# Editing a minibinder against a nematode RGS protein

The target was an RGS domain-containing protein from Rhabditida, or possibly one domain of it: MLYLFSPNEWNFVFDKVITDADGRAQFTKFLQSEYSEENILFWWAVQELRLSDSREQFERTVREMFETFIASDSPLAINIDHDTRMDIVERVDTKDPSTYPENIFDRAQAHVYRLMEKDCFSRFVHTQAYKDLAKRLNLPQTFNLNGRLTPR

The starting design was a 63-residue minibinder: SEEERAEYERLQKELEEAVREHGLGSPEVVEAMNALFKFARDHPGFSLIEALKYIFYVLFNLN

Predicted structure:
Amino acid sequence: MLYLFSPNEWNFVFDKVITDADGRAQFTKFLQSEYSEENILFWWAVQELRLSDSREQFERTVREMFETFIASDSPLAINIDHDTRMDIVERVDTKDPSTYPENIFDRAQAHVYRLMEKDCFSRFVHTQAYKDLAKRLNLPQTFNLNGRLTPR
Amino acid sequence: SEEERAEYERLQKELEEAVREHGLGSPEVVEAMNALFKFARDHPGFSLIEALKYIFYVLFNLN
């Protein structure tokens, strides 16, 4: 909907919101009200995984992320397609931790990023929380129905 | 260890104080969050995911 005519502008606004600590907090509160906070938690965990200083840190974090976000019985399990989930499962469940690829979660991260950007964020920009945030961050406060961002 | 736990709790307190004094968008909060993440990465007895959940708790409840 909001991406029909200005995808780069929309992505810029979303990226500014999730990279701002206050914006991330307000968006997280909104996601909690929509029962979807697992998506931003997972996205952020992948960002932090990339900062691992050793193979041992990486392997430990991958196992914890798998149990938290990928295992189907977890309360924070992310909603990803079958093929993406099975690729991760096959790399973790049947393999020596030394074989975990560095990009193990990249496809899933892209999925949840697009889900948040296209679905939840499109509703978030209509909330008072977004409008207050937009004033502080000098971002667009309204969006027209044609998917174009309006100047502040 | 007891020393590691004390340092982790100090970093948690610094994050809380940074949010109260400087606000969520401040460099001080960013630095405090990154210090907590780095500590959790460096010390096997500590969980990066639990640190992340704590950060969200602070962001959620102090703003």

The site was mostly helical. It combined nonpolar target residues, including Leu41, Trp44, Met65 and Phe69, with charged ones such as Asp22, Lys29, Glu48, Arg60 and Glu64. The binder faced it with its second and third helices and nearby loops. All structures and binding effects described here were computed, and none was measured in a laboratory. Each step edited the running best, which was replaced only when a variant ranked better.

Step 1. M33L, R41M and I49T came together. In the binder, Met33 had touched target Trp44, Arg41 had formed a salt bridge with target Glu48, and Ile49 had lain against target Glu64, Met65, Thr68 and Phe69. The variant ranked far worse than the start. It could not be placed reliably on the target, and no single edit could be blamed.

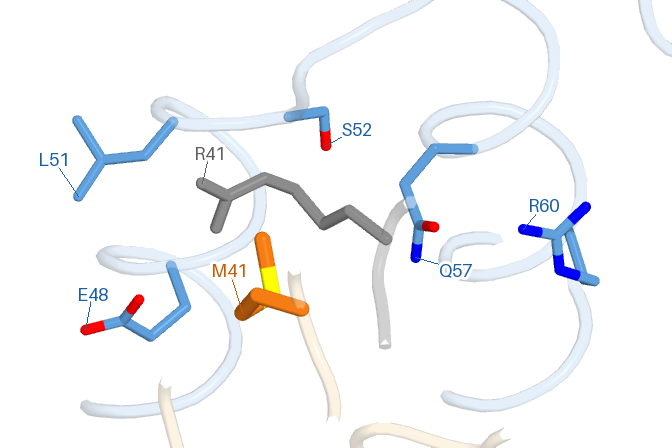
R41M near target Glu48, Leu51 and Gln57, with the old side chain gray, the new one orange and target residues blue. Each close-up shows one of several predicted models, with close polar atoms joined by dashes; the discussion ignores those that don't recur across predictions.

Step 2. R41M was tried alone. Besides pairing with target Glu48, this second-helix arginine had touched target Leu51 and made backbone hydrogen bonds with target Gln57 and Arg60. Predicted affinity was far lower, and the binding geometry was uncertain. Methionine is long but uncharged, so losing the salt bridge was a likely cause.

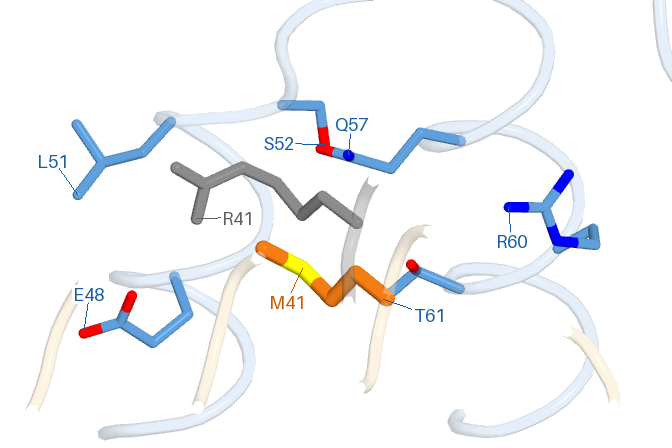
R41M beside target Glu48, Gln57 and Arg60.

Step 3. E50D shortened a third-helix glutamate that only grazed target Glu64. The ranking hardly moved, and the edit was not kept. Aspartate found no lasting contact, suggesting that this position contributed little.

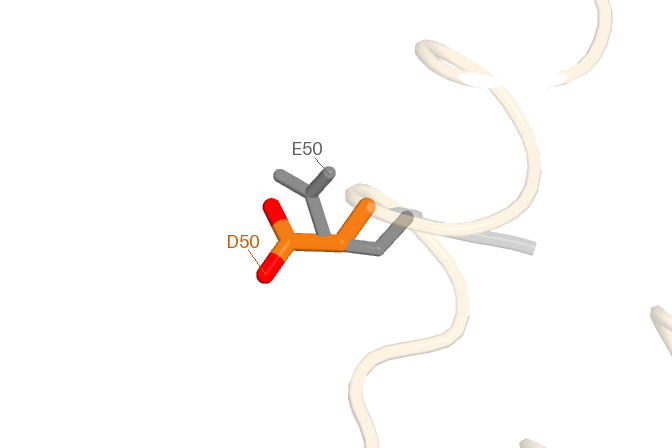
E50D, with no target residue near enough to draw.

Step 4. L48Y replaced a third-helix leucine that rested on target Glu48. The edit was expected to hurt binding. Tyrosine added a hydrogen bond to that glutamate, but nearby binder residues lost contacts with target Leu51, Gln57 and Arg60. The larger ring may have nudged its neighbors out of place.

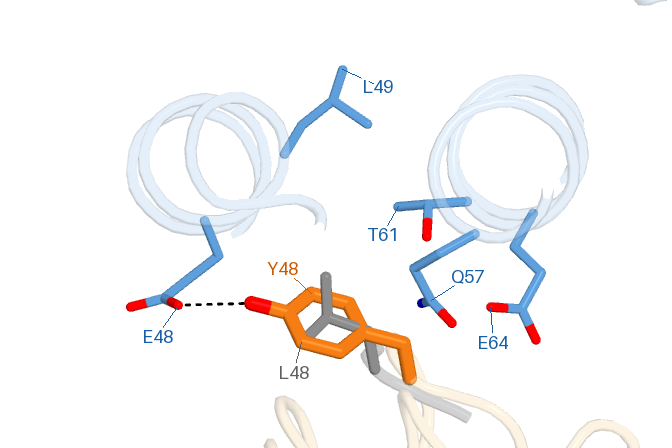
L48Y among target Glu48, Thr61 and Glu64.

Step 5. R41P put proline in place of the arginine paired with target Glu48. It ranked far worse than the running best, with no dependable placement. Proline cannot form the salt bridge and may also have distorted the helix.

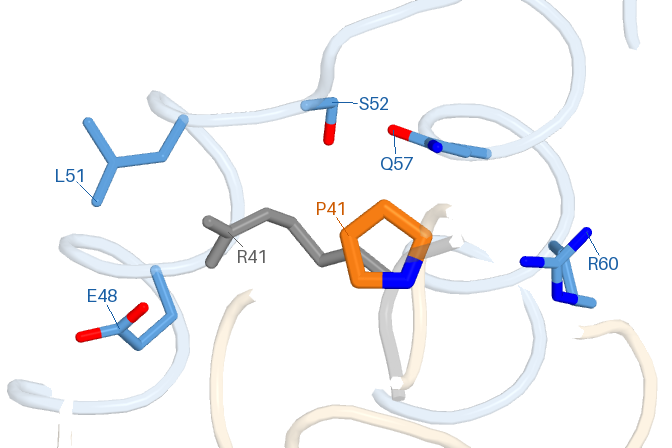
R41P near target Glu48 and Gln57, with the variant overlaid on the earlier pose.

Step 6. G25F added a ring to a loop position that had brushed target Ala21 and Asp22. Predicted affinity was lower. Phenylalanine lay against target Asp22 and Gln26, while binder Phe56 shifted away from target Ile40 and Trp44. The loop may have needed glycine's flexibility more than extra contact.

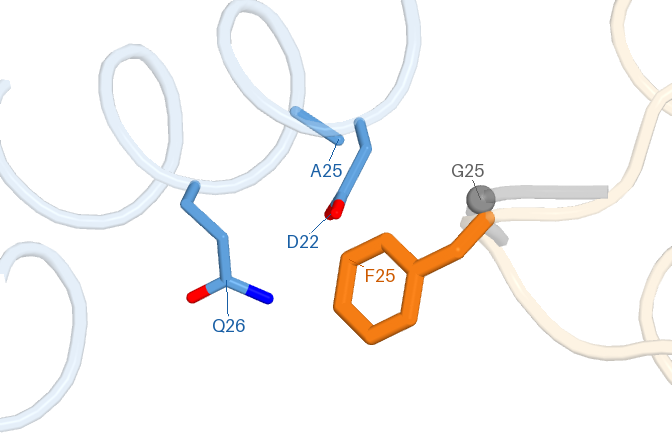
G25F beside target Asp22, Ala25 and Gln26, with the old binder overlaid on the new pose.

Step 7. L24V, P44V and K53R were combined. Binder Leu24 had touched target Asp22 and Ala25, Pro44 had met target Arg60, and Lys53 had skimmed target Leu76. The combination ranked worse. Binder Val24 kept only target Asp22, Val44 added target Glu56, and Arg53 stayed marginal. Hydrogen bonds lost to target Gln57 and Arg60 may have contributed.

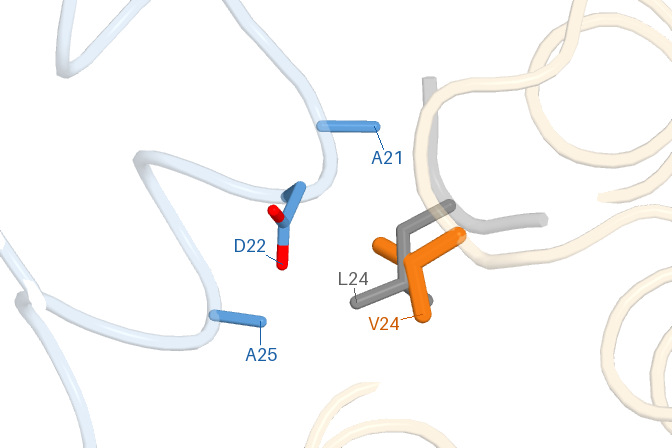
L24V near target Ala21, Asp22 and Ala25.

Step 8. R41K, I49V and L52F changed the arginine paired with target Glu48, the isoleucine on target Met65 and Phe69, and a leucine on target Leu41, Trp44 and Ala45. Together they were expected to hurt. Lysine preserved the salt bridge, but valine lost target Phe69 and phenylalanine traded target Leu41 for Glu48. A poorer nonpolar fit was one possible explanation.

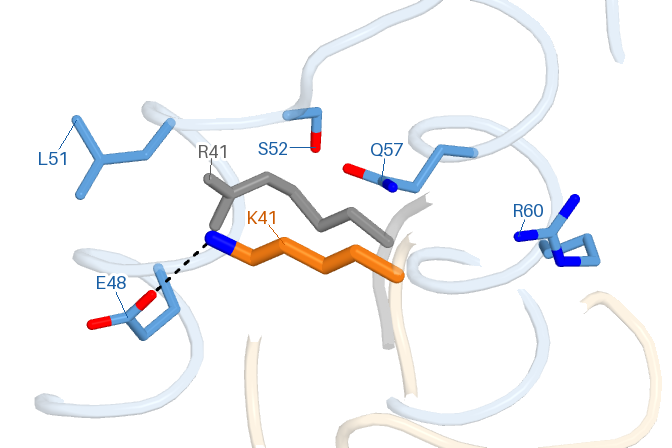
R41K beside target Glu48, Leu51 and Gln57.

Step 9. P44D replaced the loop proline lying against target Arg60. Predicted affinity was about the same, so the start remained the running best. Aspartate formed a salt bridge with that arginine but also approached target Glu56, and repulsion there may have offset the gain.

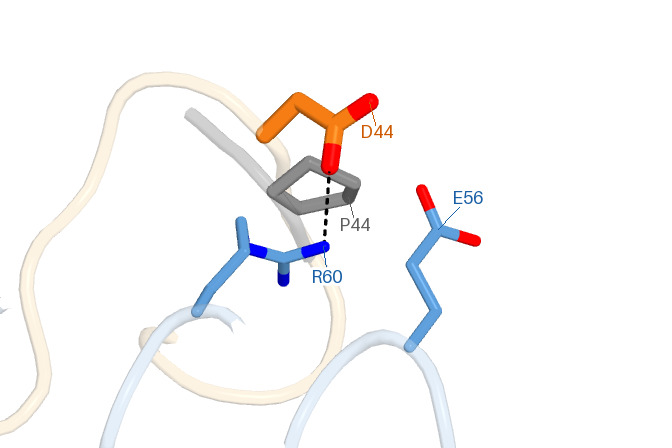
P44D with target Glu56 and Arg60.

Step 10. L24N, R41W and P44D altered residues that had contacted target Asp22, Glu48 and Arg60, respectively. The variant ranked far worse and gave no trustworthy arrangement. This fitted the earlier losses of charge at binder position 41, although the tryptophan was not tested alone.

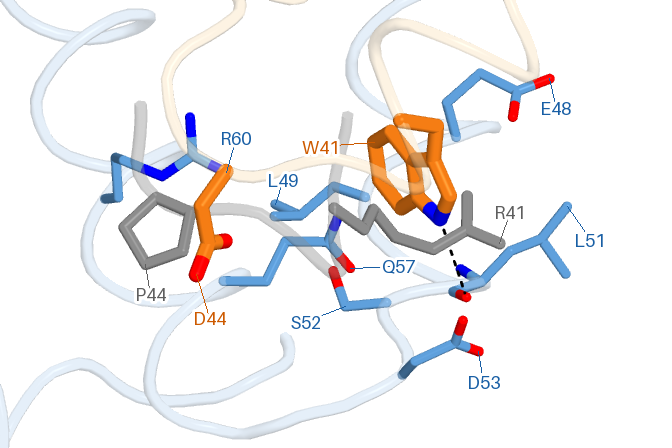
R41W and P44D near target Glu48, Gln57 and Arg60.

Step 11. F37H changed a second-helix ring that lay on target Trp44 and Glu48. Predicted affinity was lower. Histidine hydrogen-bonded to the glutamate, but both it and binder Met33 lost touch with the tryptophan. The polar bond apparently could not replace that nonpolar cover.

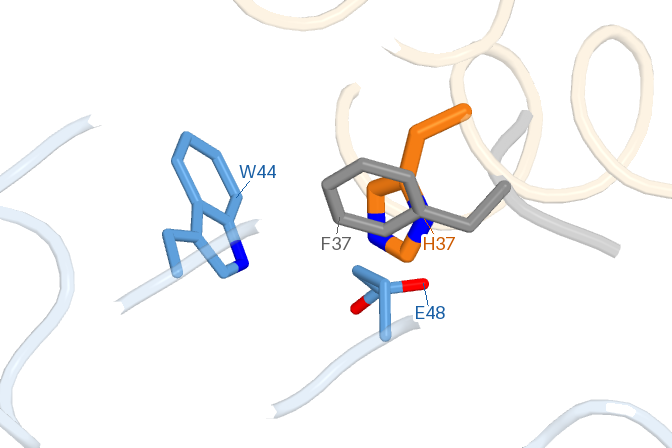
F37H beside target Trp44 and Glu48.

Step 12. V29L enlarged a second-helix residue with no consistent target contact. It ranked level with the running best and was not carried forward. Leucine also stayed clear of the target, which probably explained the indifference.

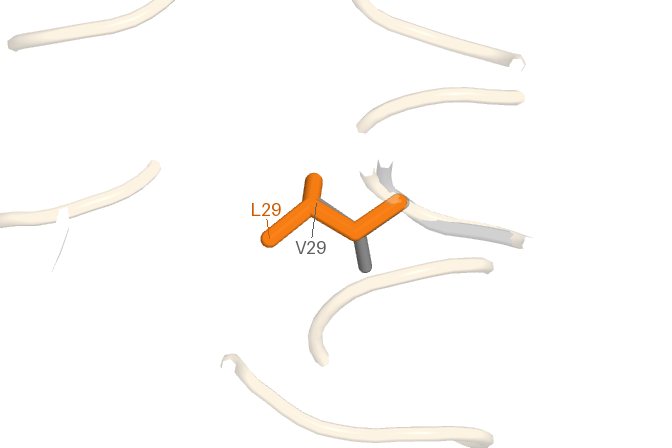
V29L, with the old binder overlaid on the new pose and no target residue within drawing range.

Step 13. L24A trimmed the loop leucine touching target Asp22 and Ala25. The edit was expected to help, and the variant became the running best. Alanine only grazed target Ala25, and binder Phe56 moved from target Ile40 and Trp44 toward Gln32 and Glu37. That shift had also appeared in steps 3 and 6, so a likelier benefit was removing a greasy group from beside a charged aspartate.

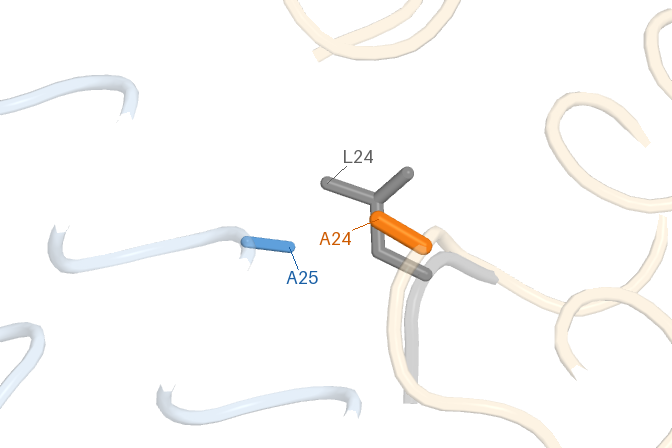
L24A near target Ala25, with the old binder overlaid on the new pose.

Step 14. F60V shrank a third-helix residue that now touched target Thr28, Lys29 and Gln32. Predicted affinity was far higher, and the edit joined L24A in the running best. Valine retained target Lys29 and Gln32, while binder Ile55 and Leu59 both reached target Trp44. A compact side chain may have let the helix settle more snugly.

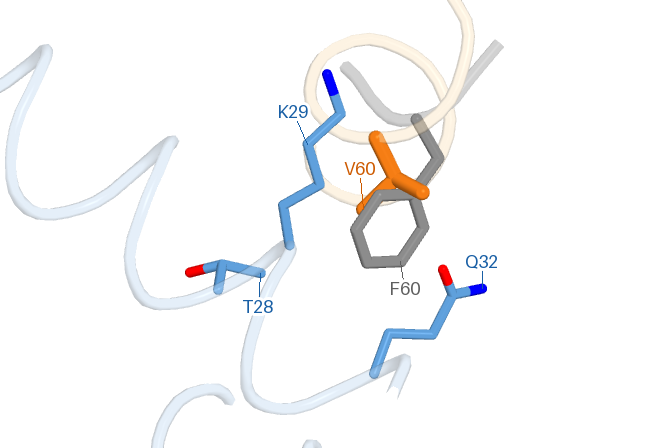
F60V against target Thr28, Lys29 and Gln32.

Step 15. F37L, K53E and V60F changed the ring on target Trp44 and Glu48, a lysine skimming target Thr68 and Leu76, and the valine on target Lys29 and Gln32. The set ranked worse. Leucine kept the ring's partners, glutamate met target Leu41, and phenylalanine held only target Lys29. Undoing step 14 plausibly contributed, though the effects were not separated.

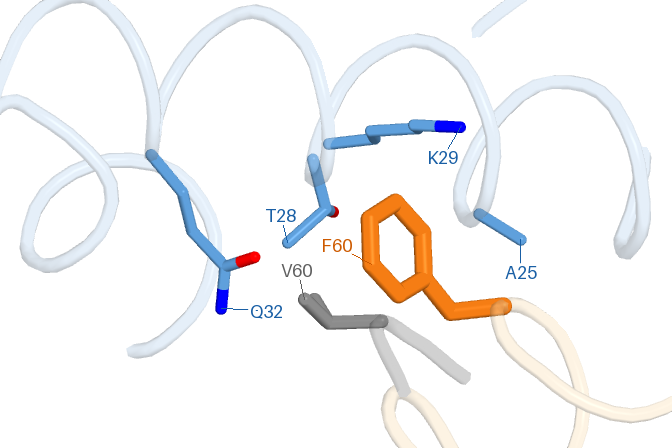
V60F near target Thr28, Lys29 and Gln32.

Step 16. R41H, L52F and N63W replaced the arginine paired with target Glu48, the leucine on target Leu41, Trp44 and Ala45, and the terminal asparagine, which had a backbone hydrogen bond with target Lys29. Predicted affinity was far lower, and no reliable complex emerged. Histidine is mostly neutral, making the missing charge a suspect again.

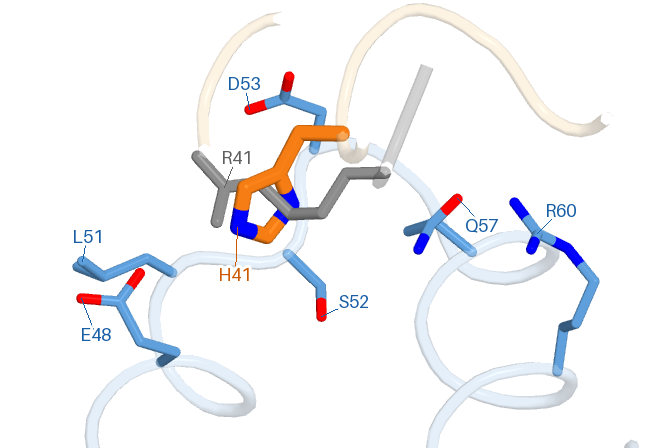
R41H near target Glu48, Asp53 and Gln57.

Step 17. A24R, I55A and F56Q were made together. Binder Ala24 had lightly brushed target Ala21, Asp22 and Ala25, Ile55 had touched target Trp44, and Phe56 had met target Thr28, Gln32, Glu37 and Leu41. The variant ranked better, and all three edits were kept. Arginine formed a salt bridge with target Asp22, the new alanine scarcely reached target Trp44, and glutamine kept only target Thr28. The charge pair may have helped, as may a polar residue in largely polar surroundings, but neither was isolated.

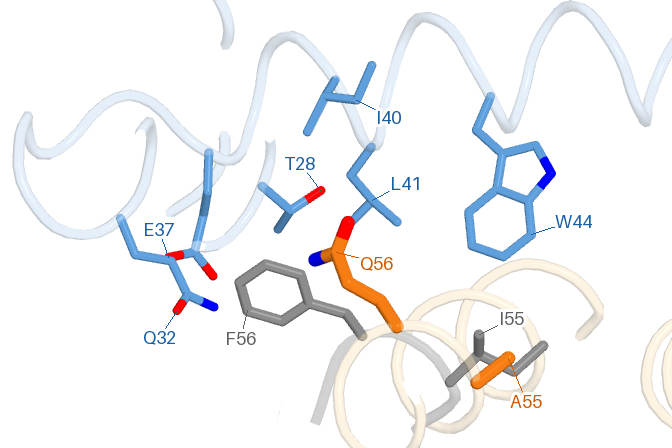
F56Q and I55A near target Thr28, Gln32, Leu41 and Trp44.

Step 18. V60N replaced the valine now resting on target Ala25, Thr28 and Lys29. It was expected to hurt. Asparagine kept only the lysine contact, suggesting that this position needed nonpolar character as well as small size.

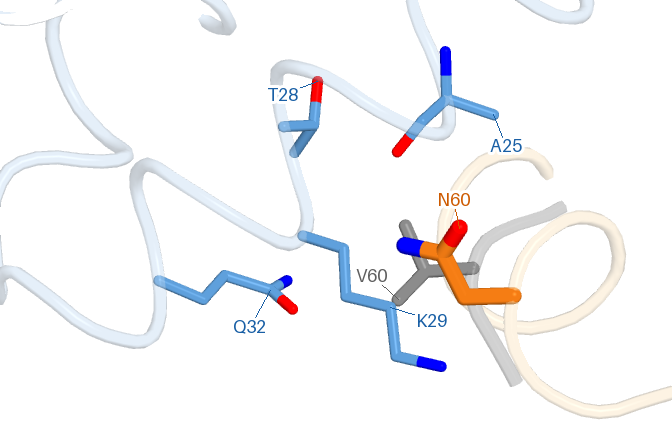
V60N beside target Ala25, Thr28 and Lys29.

Step 19. L48Y was tried on the updated running best, where the leucine made only glancing contact with target Glu48, Thr61 and Glu64. It ranked far worse. Tyrosine hydrogen-bonded to the backbone of target Ala45 and Leu49, but binder Ile49 lost target Met65 and binder Leu52 lost target Glu48. As in step 4, the ring seemed to gain contacts at its neighbors' expense.

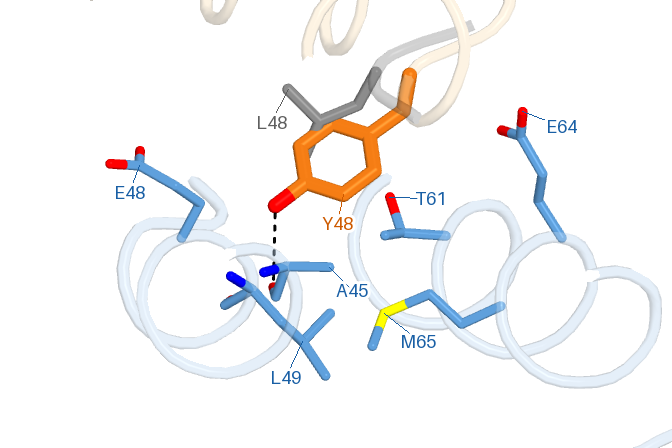
L48Y among target Ala45, Glu48, Leu49 and Thr61.

The overall best came from step 17. It carried L24R, I55A, F56Q and F60V relative to the start, ranked far better than that design, and had a confidently predicted interface. Its sequence was: SEEERAEYERLQKELEEAVREHGRGSPEVVEAMNALFKFARDHPGFSLIEALKYAQYVLVNLN

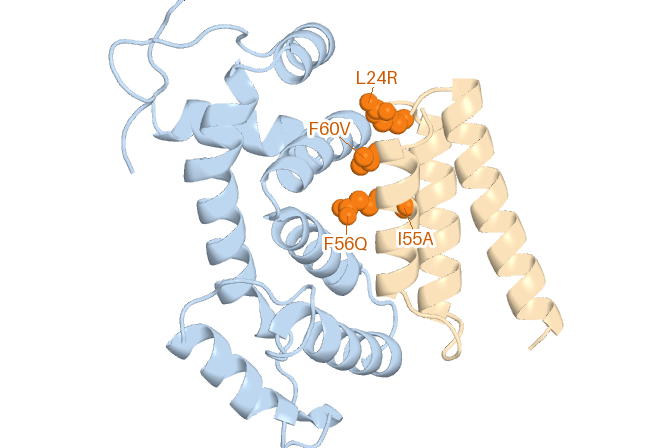
The final complex, with the target pale blue, the binder pale orange and side chains that differ from the start as orange spheres.

Above all, the predictions favored arginine at binder position 41, facing target Glu48. Every variant without a positive charge there ranked far worse, while the one with lysine kept the salt bridge and fell less. Nonpolar side chains surrounded this pair. Binder Met33, Phe37 and Leu52 covered target Trp44, and binder Ile49 lay on target Met65 and Phe69.

Toward the other end of the site, the predictions favored a small nonpolar residue at binder position 60, where valine beat both phenylalanine and asparagine. At binder position 24, beside target Asp22, alanine outranked leucine, and arginine did well in company with binder Ala55 and Gln56.

The edits to avoid, by these predictions, included tyrosine at binder position 48, phenylalanine at 25 and histidine at 37. Each made a new contact, yet each disturbed existing ones and ranked worse.